# A nanobody interface on a four-helix bundle protein

## The target and its site

The target was a four-helix bundle protein from the Bacillus cereus group. The site comprised a helical face, an adjoining loop and the beginning of the next helix. All structures and binding effects described here were predicted by computation, not measured.

Target sequence: MIDVKDPVFISYCESLIDKTYKILPLYEEKNVGLASNIESLVIEVFGLHRVIDKLRLSAEYVTLVSTLKALEIYIKEDVISHREIKREVFKCIGLIKKIREVAMQSGE

Starting nanobody (VHH) sequence: EVQLVESGGGLVQAGESLRLSCAASGSIAGYEIIGWYRQPPGKQREGVAAILKGRPPGYAESVKGRFAISKANAKNTVYLQMNSLRPEDTAVYYCKVSLGNIDYWGQGTQVTVSS

Computed backbone of the complex, before any changes:
């Protein structure tokens, strides 16, 4: 079980921010792999609850998983606008940053 | 195993409104995705509006601001309010509900918008 105070977890959050941000250029270039890319990200982020015990109690984590799943589905169904995708991507990035902030503060 | 029946289609003039209904034979509250799709003449079926369980509705770019999806769980009915209709909205409209990998489709209702 990885502790949320672990420097590896903090660095991992930065990797998640990067992966989440990359949804935007993939959408803008109309990359055919976008939905699969988001699906993989959802699986990865959801899997974190199995290795980080305290994450199951985080409202930010639960919201993050839900938001990414909604993005995957709405993009796949083509019922979401570019402006809404951008809004939801930045929402996800904000959630990851908040999770990282809490971990950094607890590490002190 | 749920059956869906669409109604409310018809012929209207550009700029007018229509409200589509989709009556389900059973509860719709448990489905992950509830939505409206359309097939324009000579084109593939495309998404119009959908509700992912627990989330605000999503809309295709072409209909956002003009169409509104809603549901009445007590009536097992899904609605599509279509305002400011345009000739390019002409299509057969289908409702769909989804759980897991299983989709249930209605038979469709024709909407024709004349200029």
């Amino acid at each position: 079980m990885i502790d949320v105070k672990d420097p590896v977890f903090i660095s991992y959050c930065e990797s998640l921010i990067d992966k989440t941000y990359k949804i935007l250029p993939l959408y803008e270039e109309k990359n055919v792999g976008l939905a699969s890319n988001i699906e993989s990200l959802v699986i990865e982020v959801f899997g974190l609850h199995r290795v980080i015990d305290k994450l199951r109690l985080s409202a930010e984590y639960v919201t993050l998983v839900s938001t990414l799943k909604a993005l995957e589905i709405y993009i796949k169904e083509d019922v979401i606008s570019h402006r809404e995708i951008k809004r939801e991507v930045f929402k996800c990035i904000g959630l990851i940053k908040k999770i990282r902030e809490v971990a950094m503060q607890s590490g002190e | 195993e749920v059956q869906l029946v669409e109604s409310g289609g018809g012929l209207v003039q550009a700029g007018e409104s229509l409200r589509l209904s989709c009556a389900a034979s059973g509860s719709i509250a448990g489905y992950e995705i509830i939505g409206w799709y359309r097939q324009p003449p000579g084109k593939q079926r495309e998404g119009v509006a959908a509700i992912l369980k627990g989330r605000p509705p999503g809309y295709a770019e072409s209909v956002k601001g003009r169409f509104a999806i809603s549901k009445a769980n007590a009536k097992n009915t899904v609605y599509l309010q279509m305002n400011s209709l345009r000739p390019e909205d002409t299509a057969v409209y289908y409702c769909k509900v989804s759980l897991g990998n299983i989709d249930y489709w209605g038979q469709g209702t024709q909407v024709t918008v004349s200029s």

Numbering is sequential along each chain and follows no antibody scheme. In the starting model, the binder's second complementarity-determining region (CDR2) lay against target Ala70, Ile73, Tyr74 and Val79. Binder Tyr37 and Lys96 engaged target Glu77, while binder Lys64 paired with target Glu84. Each candidate was made from the running best, and its replacements were carried forward only if it scored above that design.

## CDR2 against the helical face

P57R replaced a binder proline that only grazed target Tyr74. The candidate scored level with the starting design and was not kept. Arg57 found no lasting partner, which suggested that its side chain contributed little.

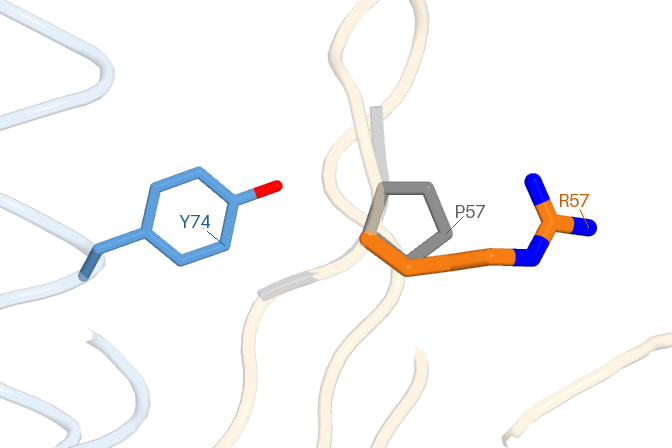
P57R beside target Tyr74, with the old side chain in gray, the new one in orange and the target in blue. Only one of the repeated predictions is pictured each time, with dashes for its possible hydrogen bonds; some don't hold up in repeat predictions, and the text doesn't count them.

Binder Leu52, changed in L52S, rested on target Ala70, Ile73 and Tyr74 and hydrogen-bonded to Tyr74 through its backbone. The replacement was predicted to weaken binding. No reliable bound arrangement emerged, plausibly because a small polar serine could not cover this hydrophobic patch.

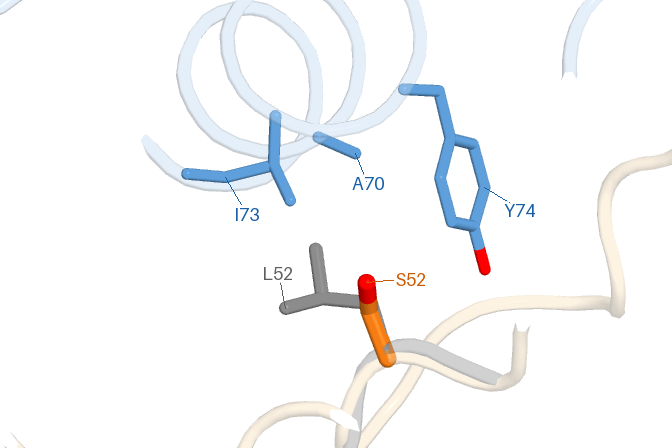
L52S overlaid on the earlier pose, with target Ala70, Ile73 and Tyr74.

A50W+G58T enlarged binder Ala50, which sat against target Val79, and Gly58, which brushed Tyr74 and Val79. This candidate scored below the starting design. Its position on the target was uncertain; tryptophan may have crowded the interface, but its effect could not be separated from that of threonine.

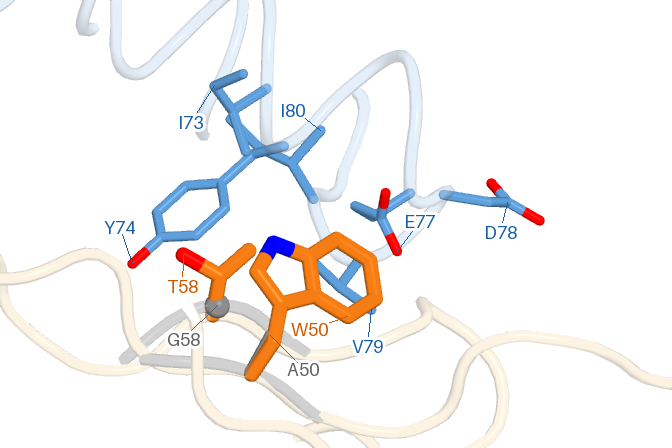
A50W+G58T overlaid on the earlier pose, with target Ile73, Tyr74 and Glu77 to Ile80.

In P57Y+G58M, both original binder residues lightly touched target Tyr74, and Gly58 also reached Val79. The pair was predicted to be harmful. The complex could not be modelled with confidence, leaving no contacts to explain the loss.

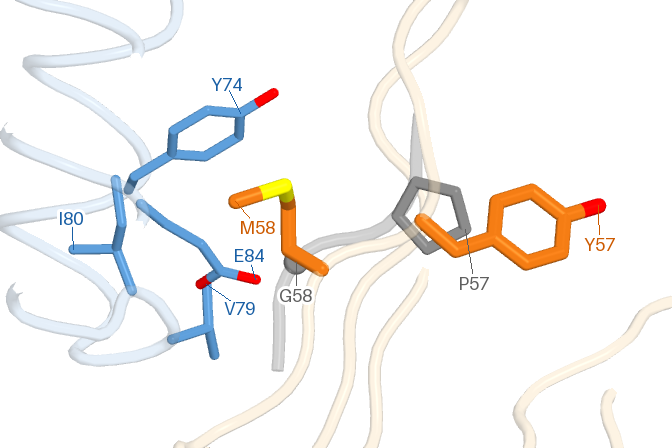
P57Y+G58M with target Tyr74, Val79, Ile80 and Glu84.

## Between the target's helix and loop

R55H+G58Q altered the same glycine together with binder Arg55, which lay on target Ala70 and formed a salt bridge with Glu88, close to the like charge of Lys91. The combination was expected to enhance affinity and became the running best. His55 stayed on target Ala70 and hydrogen-bonded to Ser66. Gln58 packed against target Tyr74 and Val79, bonding to Glu84 and the Val79 backbone. Elsewhere, binder Ile33 and Gly47 gained contacts with target Glu77 and Asp78, respectively, while the binder backbone lost hydrogen bonds to Tyr74 and Ile80. Filling the space beside the glycine and relieving charge repulsion may both have helped.

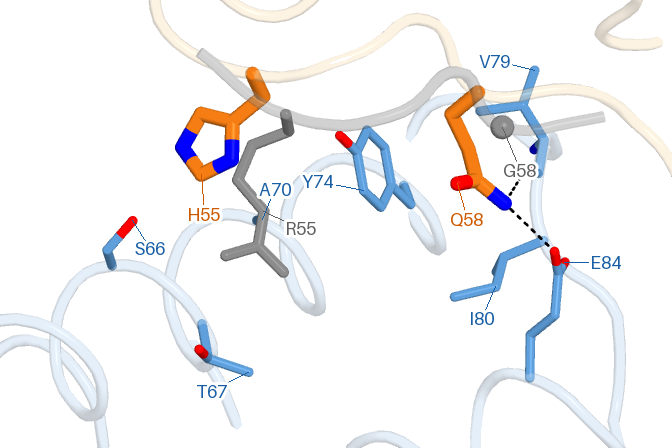
R55H+G58Q with target Ser66, Ala70, Tyr74, Val79 and Glu84.

Q58T shortened the binder glutamine that now spanned target Tyr74, Val79 and Glu84. It was predicted to be highly damaging. No dependable pose was obtained, and threonine probably lacked the reach to make the same polar contacts.

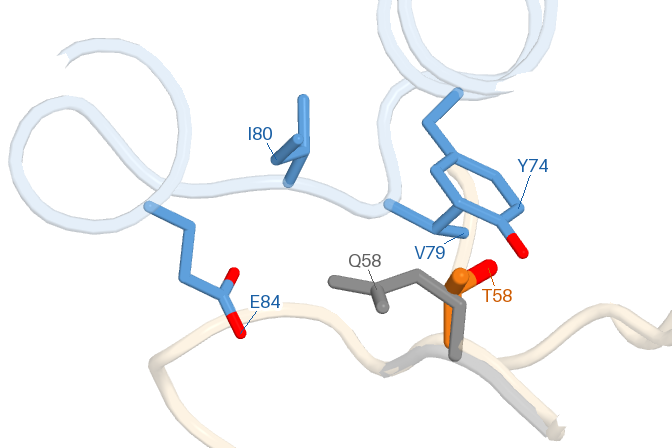
Q58T overlaid on the earlier pose, with target Tyr74, Val79, Ile80 and Glu84.

L52F+H55L changed the binder leucine on target Ala70, Ile73 and Tyr74, and the histidine bonded to target Ser66. The candidate scored far below the running best. It could not be placed reliably. Phenylalanine may have been too bulky, and a leucine side chain could not hydrogen-bond to Ser66.

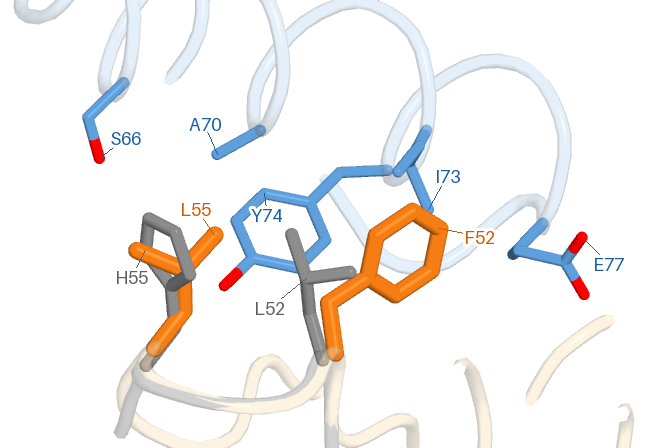
L52F+H55L overlaid on the earlier pose, with target Ser66, Ala70, Ile73 and Tyr74.

Binder Tyr59 had only glancing contact with target Val79, Ile80 and Glu84 when Y59V was tried. Predicted to strengthen binding, this replacement was carried forward. Val59 made backbone-to-backbone hydrogen bonds with target Val79 and Ser81, and the backbones of binder Leu52 and Pro56 regained their bonds to Tyr74. Binder Gln58 gained packing on Ile80 but lost its bond to Val79, and the recent Ile33 and Gly47 contacts disappeared. Valine favors an extended backbone, which may have aligned this strand with the target loop.

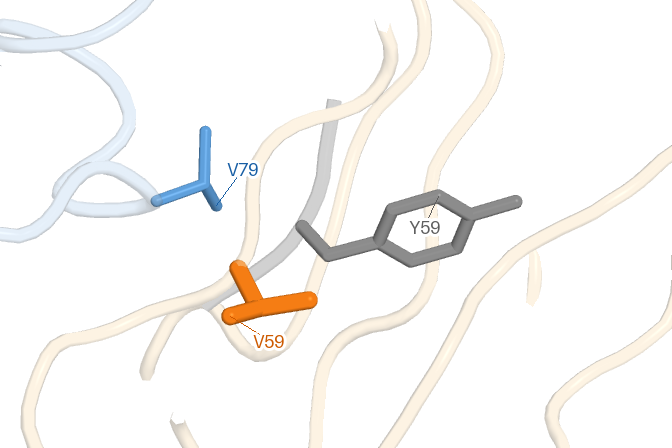
Y59V beside target Val79.

L52V trimmed the binder leucine covering target Ala70, Ile73 and Tyr74. It was predicted to be advantageous and entered the running best. Val52 preserved that packing and the backbone bond to Tyr74, while binder His55 gained contact with target Thr67. A compact side chain that remained hydrophobic may have let CDR2 settle closer to the helix.

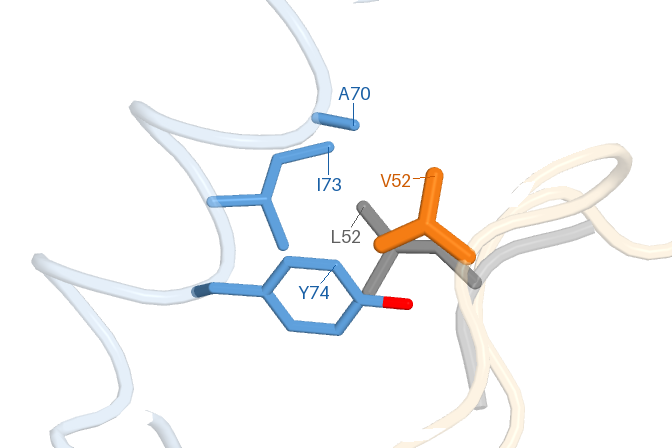
L52V with target Ala70, Ile73 and Tyr74.

## The CDR2 turn and the following strand

P57Y+V59L replaced binder Pro57, at the edge of target Tyr74, and Val59, whose backbone paired with target Val79. A large reduction in affinity was expected. The binder had no well-defined placement. Since neither original side chain packed substantially on the target, a change in backbone shape was one possible cause.

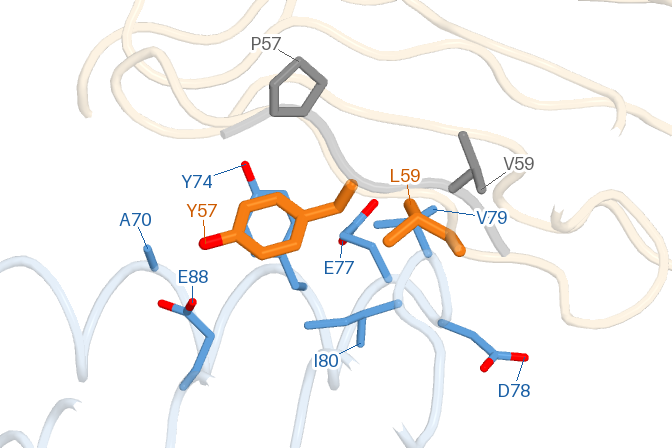
P57Y+V59L overlaid on the earlier pose, with target residues including Tyr74, Val79 and Ile80.

H55V+V59A changed that same valine along with binder His55, which touched target Ser66, Thr67 and Ala70 and bonded to the side chain and backbone of Ser66. The pair was predicted to weaken binding greatly. No convincing complex formed in the model. Loss of histidine's hydrogen bonding, alanine's lower strand preference, or both could have been responsible.

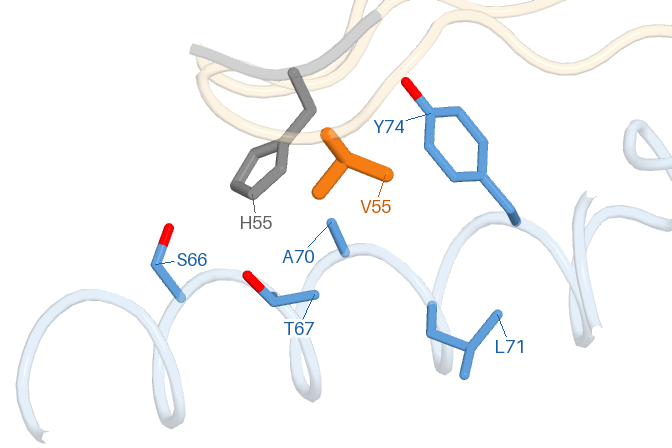
H55V overlaid on the earlier pose, with target Ser66, Thr67, Ala70, Leu71 and Tyr74.

Before P56D+Q58I, binder Pro56 bonded through its backbone to target Tyr74, and Gln58 lay against Tyr74, Ile80 and Glu84. The candidate fell far below the running best. Its pose was unresolved. Isoleucine removed a polar group beside Glu84 and aspartate added charge to the turn, but neither effect was isolated.

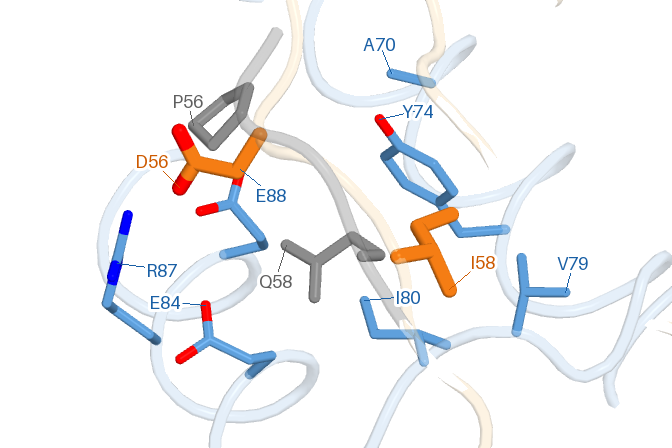
P56D+Q58I overlaid on the earlier pose, with target Tyr74, Ile80, Glu84, Arg87 and Glu88.

H55R restored the original arginine in place of the binder histidine on target Ser66, Thr67 and Ala70. The reversion was predicted to be very harmful. Arg55 touched Ala70 and hydrogen-bonded to Tyr74, but left Ser66 unengaged. Binder Ala50 lost its packing on Tyr74, and Val52 lost its Ala70 contact and its bond to Tyr74. Contacts regained by binder Ile33, Gly47 and Gln58 apparently did not offset a poorer fit on the helix.

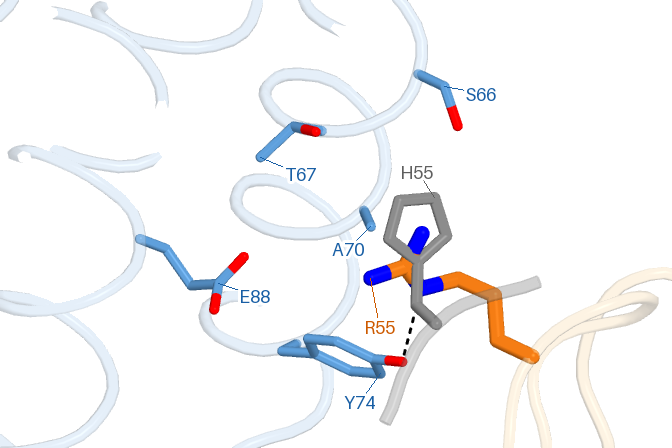
H55R with target Ser66, Thr67, Ala70, Tyr74 and Glu88.

I33V+P56Q changed binder Ile33, a CDR1 residue resting on target Ile73, and Pro56, whose backbone bonded to Tyr74. This candidate scored above the running best and succeeded it. Both new residues kept those interactions, while binder His55 lost contact with target Thr67. The contacts did not explain the gain, and neither replacement could be credited alone.

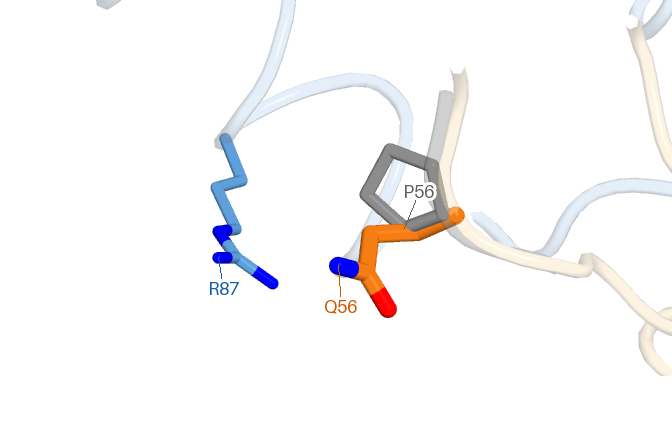
P56Q with target Arg87.

Q58L put leucine in place of the binder glutamine that packed on target Tyr74, Ile80 and Glu84 and hydrogen-bonded to Glu84. It was expected to reduce affinity sharply. No trustworthy pose remained. Because leucine is similar in size, the result suggested that the position needed the amide and that bulk was insufficient.

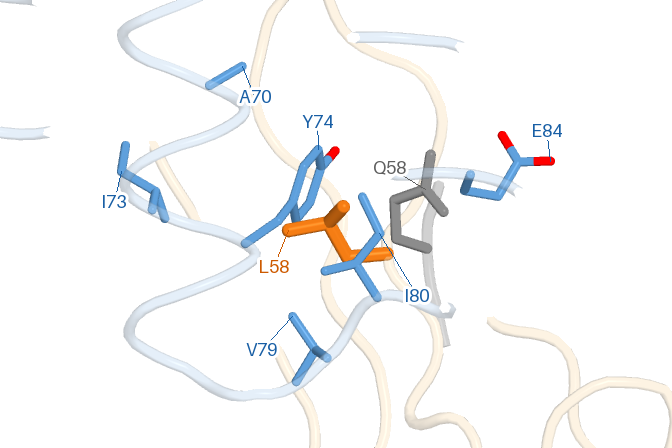
Q58L overlaid on the earlier pose, with target Tyr74, Val79, Ile80 and Glu84.

## The surface around target Ala70 and Tyr74

V52N+V59D replaced the binder valines that covered target Ala70, Ile73 and Tyr74 and paired with the Val79 backbone, respectively. Together the replacements were predicted to be severely damaging. The bound geometry was uncertain, but asparagine probably suited the hydrophobic patch poorly, and aspartate may have destabilized the strand.

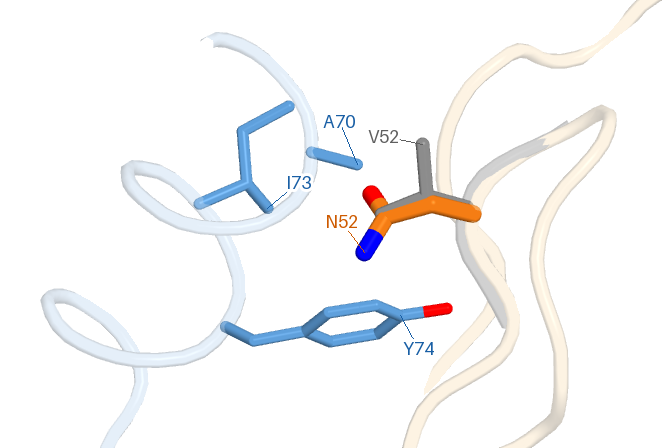
V52N overlaid on the earlier pose, with target Ala70, Ile73 and Tyr74.

A50E+I51P altered binder Ala50, tucked against target Tyr74 and Val79, and Ile51, which scarcely met Tyr74. The candidate scored far below the running best. The model gave no firm placement; burying a charge and introducing proline into a strand were both plausible causes.

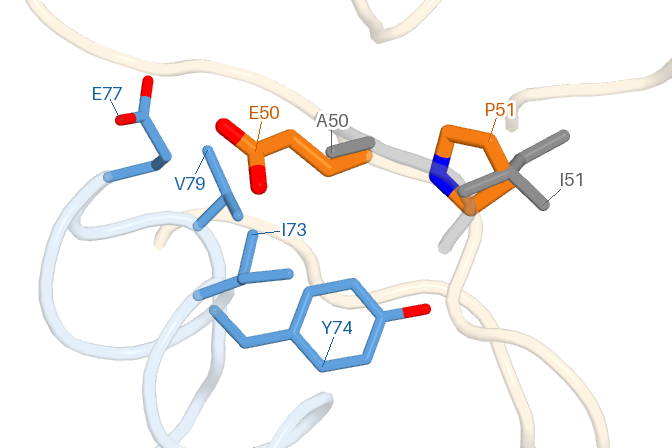
A50E+I51P overlaid on the earlier pose, with target Ile73, Tyr74, Glu77 and Val79.

H55R was tried again, now alongside binder Val33 and Gln56, with His55 bonded to target Ser66 and resting on Ala70. It was predicted to weaken binding substantially. Arg55 contacted target Ala70, hydrogen-bonded to Thr67 and formed a salt bridge with Glu88, but lay near Lys91. The salt bridge seemingly could not make up for the lost Ser66 bonds and the nearby positive charge.

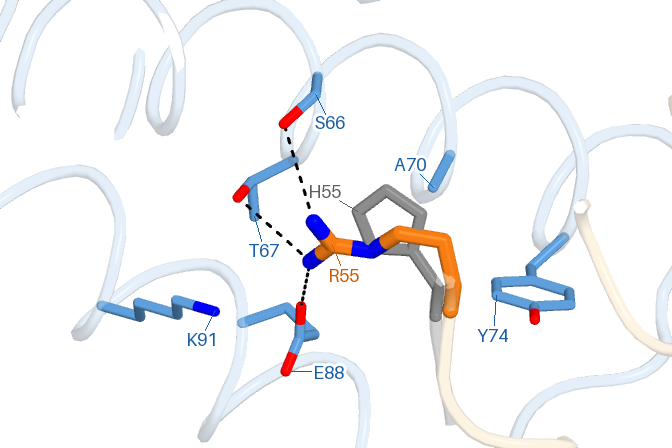
H55R with target Ser66, Thr67, Ala70, Tyr74, Glu88 and Lys91.

V52P replaced the binder valine that sat on target Ala70, Ile73 and Tyr74 and bonded to Tyr74 through its backbone. A steep loss of affinity was expected. No pose could be assigned confidently. Proline is compact and nonpolar, but its ring and missing backbone NH may have distorted CDR2.

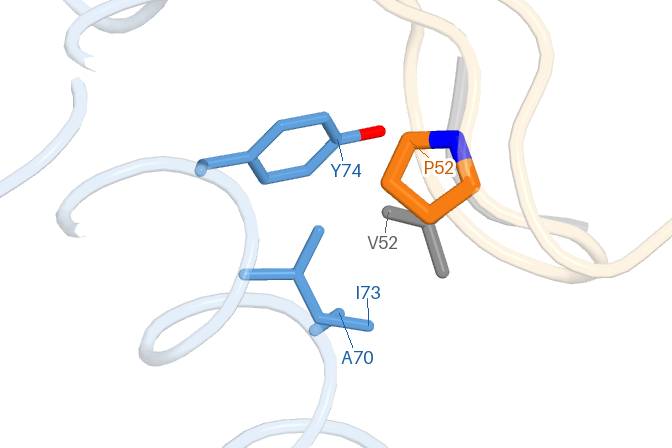
V52P overlaid on the earlier pose, with target Ala70, Ile73 and Tyr74.

## The interface as a whole

The best design overall carried I33V+L52V+R55H+P56Q+G58Q+Y59V. It scored far above the starting nanobody, and its interface was predicted with confidence.

Final sequence: EVQLVESGGGLVQAGESLRLSCAASGSIAGYEVIGWYRQPPGKQREGVAAIVKGHQPQVAESVKGRFAISKANAKNTVYLQMNSLRPEDTAVYYCKVSLGNIDYWGQGTQVTVSS

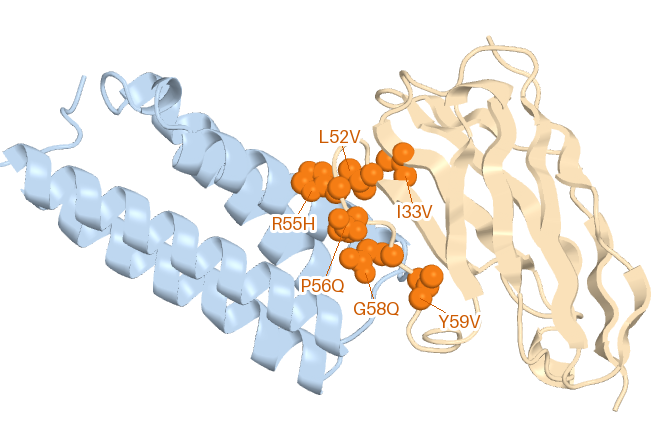
The final complex, with the target in pale blue, the binder in pale orange and the side chains that differ from the start as orange spheres.

The predictions favored a CDR2 fitted closely around target Tyr74, with polar contacts on either side. At binder position 52, a compact hydrophobic valine best suited target Ala70, Ile73 and Tyr74. Position 55 favored histidine, which bonded to target Ser66. Position 58 favored glutamine, long enough to lie across Tyr74 and polar enough to bond to Glu84. Valine was preferred at position 59, where the backbone paired with target Val79.

Around this core, binder Ala50 and Val33 supplied small hydrophobic contacts, and Gln56 bonded to target Tyr74 through its backbone. Binder Tyr37 and Lys96 held target Glu77, binder Glu61 met Ser81 and His82, and binder Lys64 paired with Glu84, although these outer polar positions were never varied.

The predictions disfavored serine or proline at binder position 52, arginine at 55, and threonine or leucine at 58. Combined replacements also argued, less directly, against bulk or charge at 50, phenylalanine or asparagine at 52, and leucine, alanine or aspartate at 59.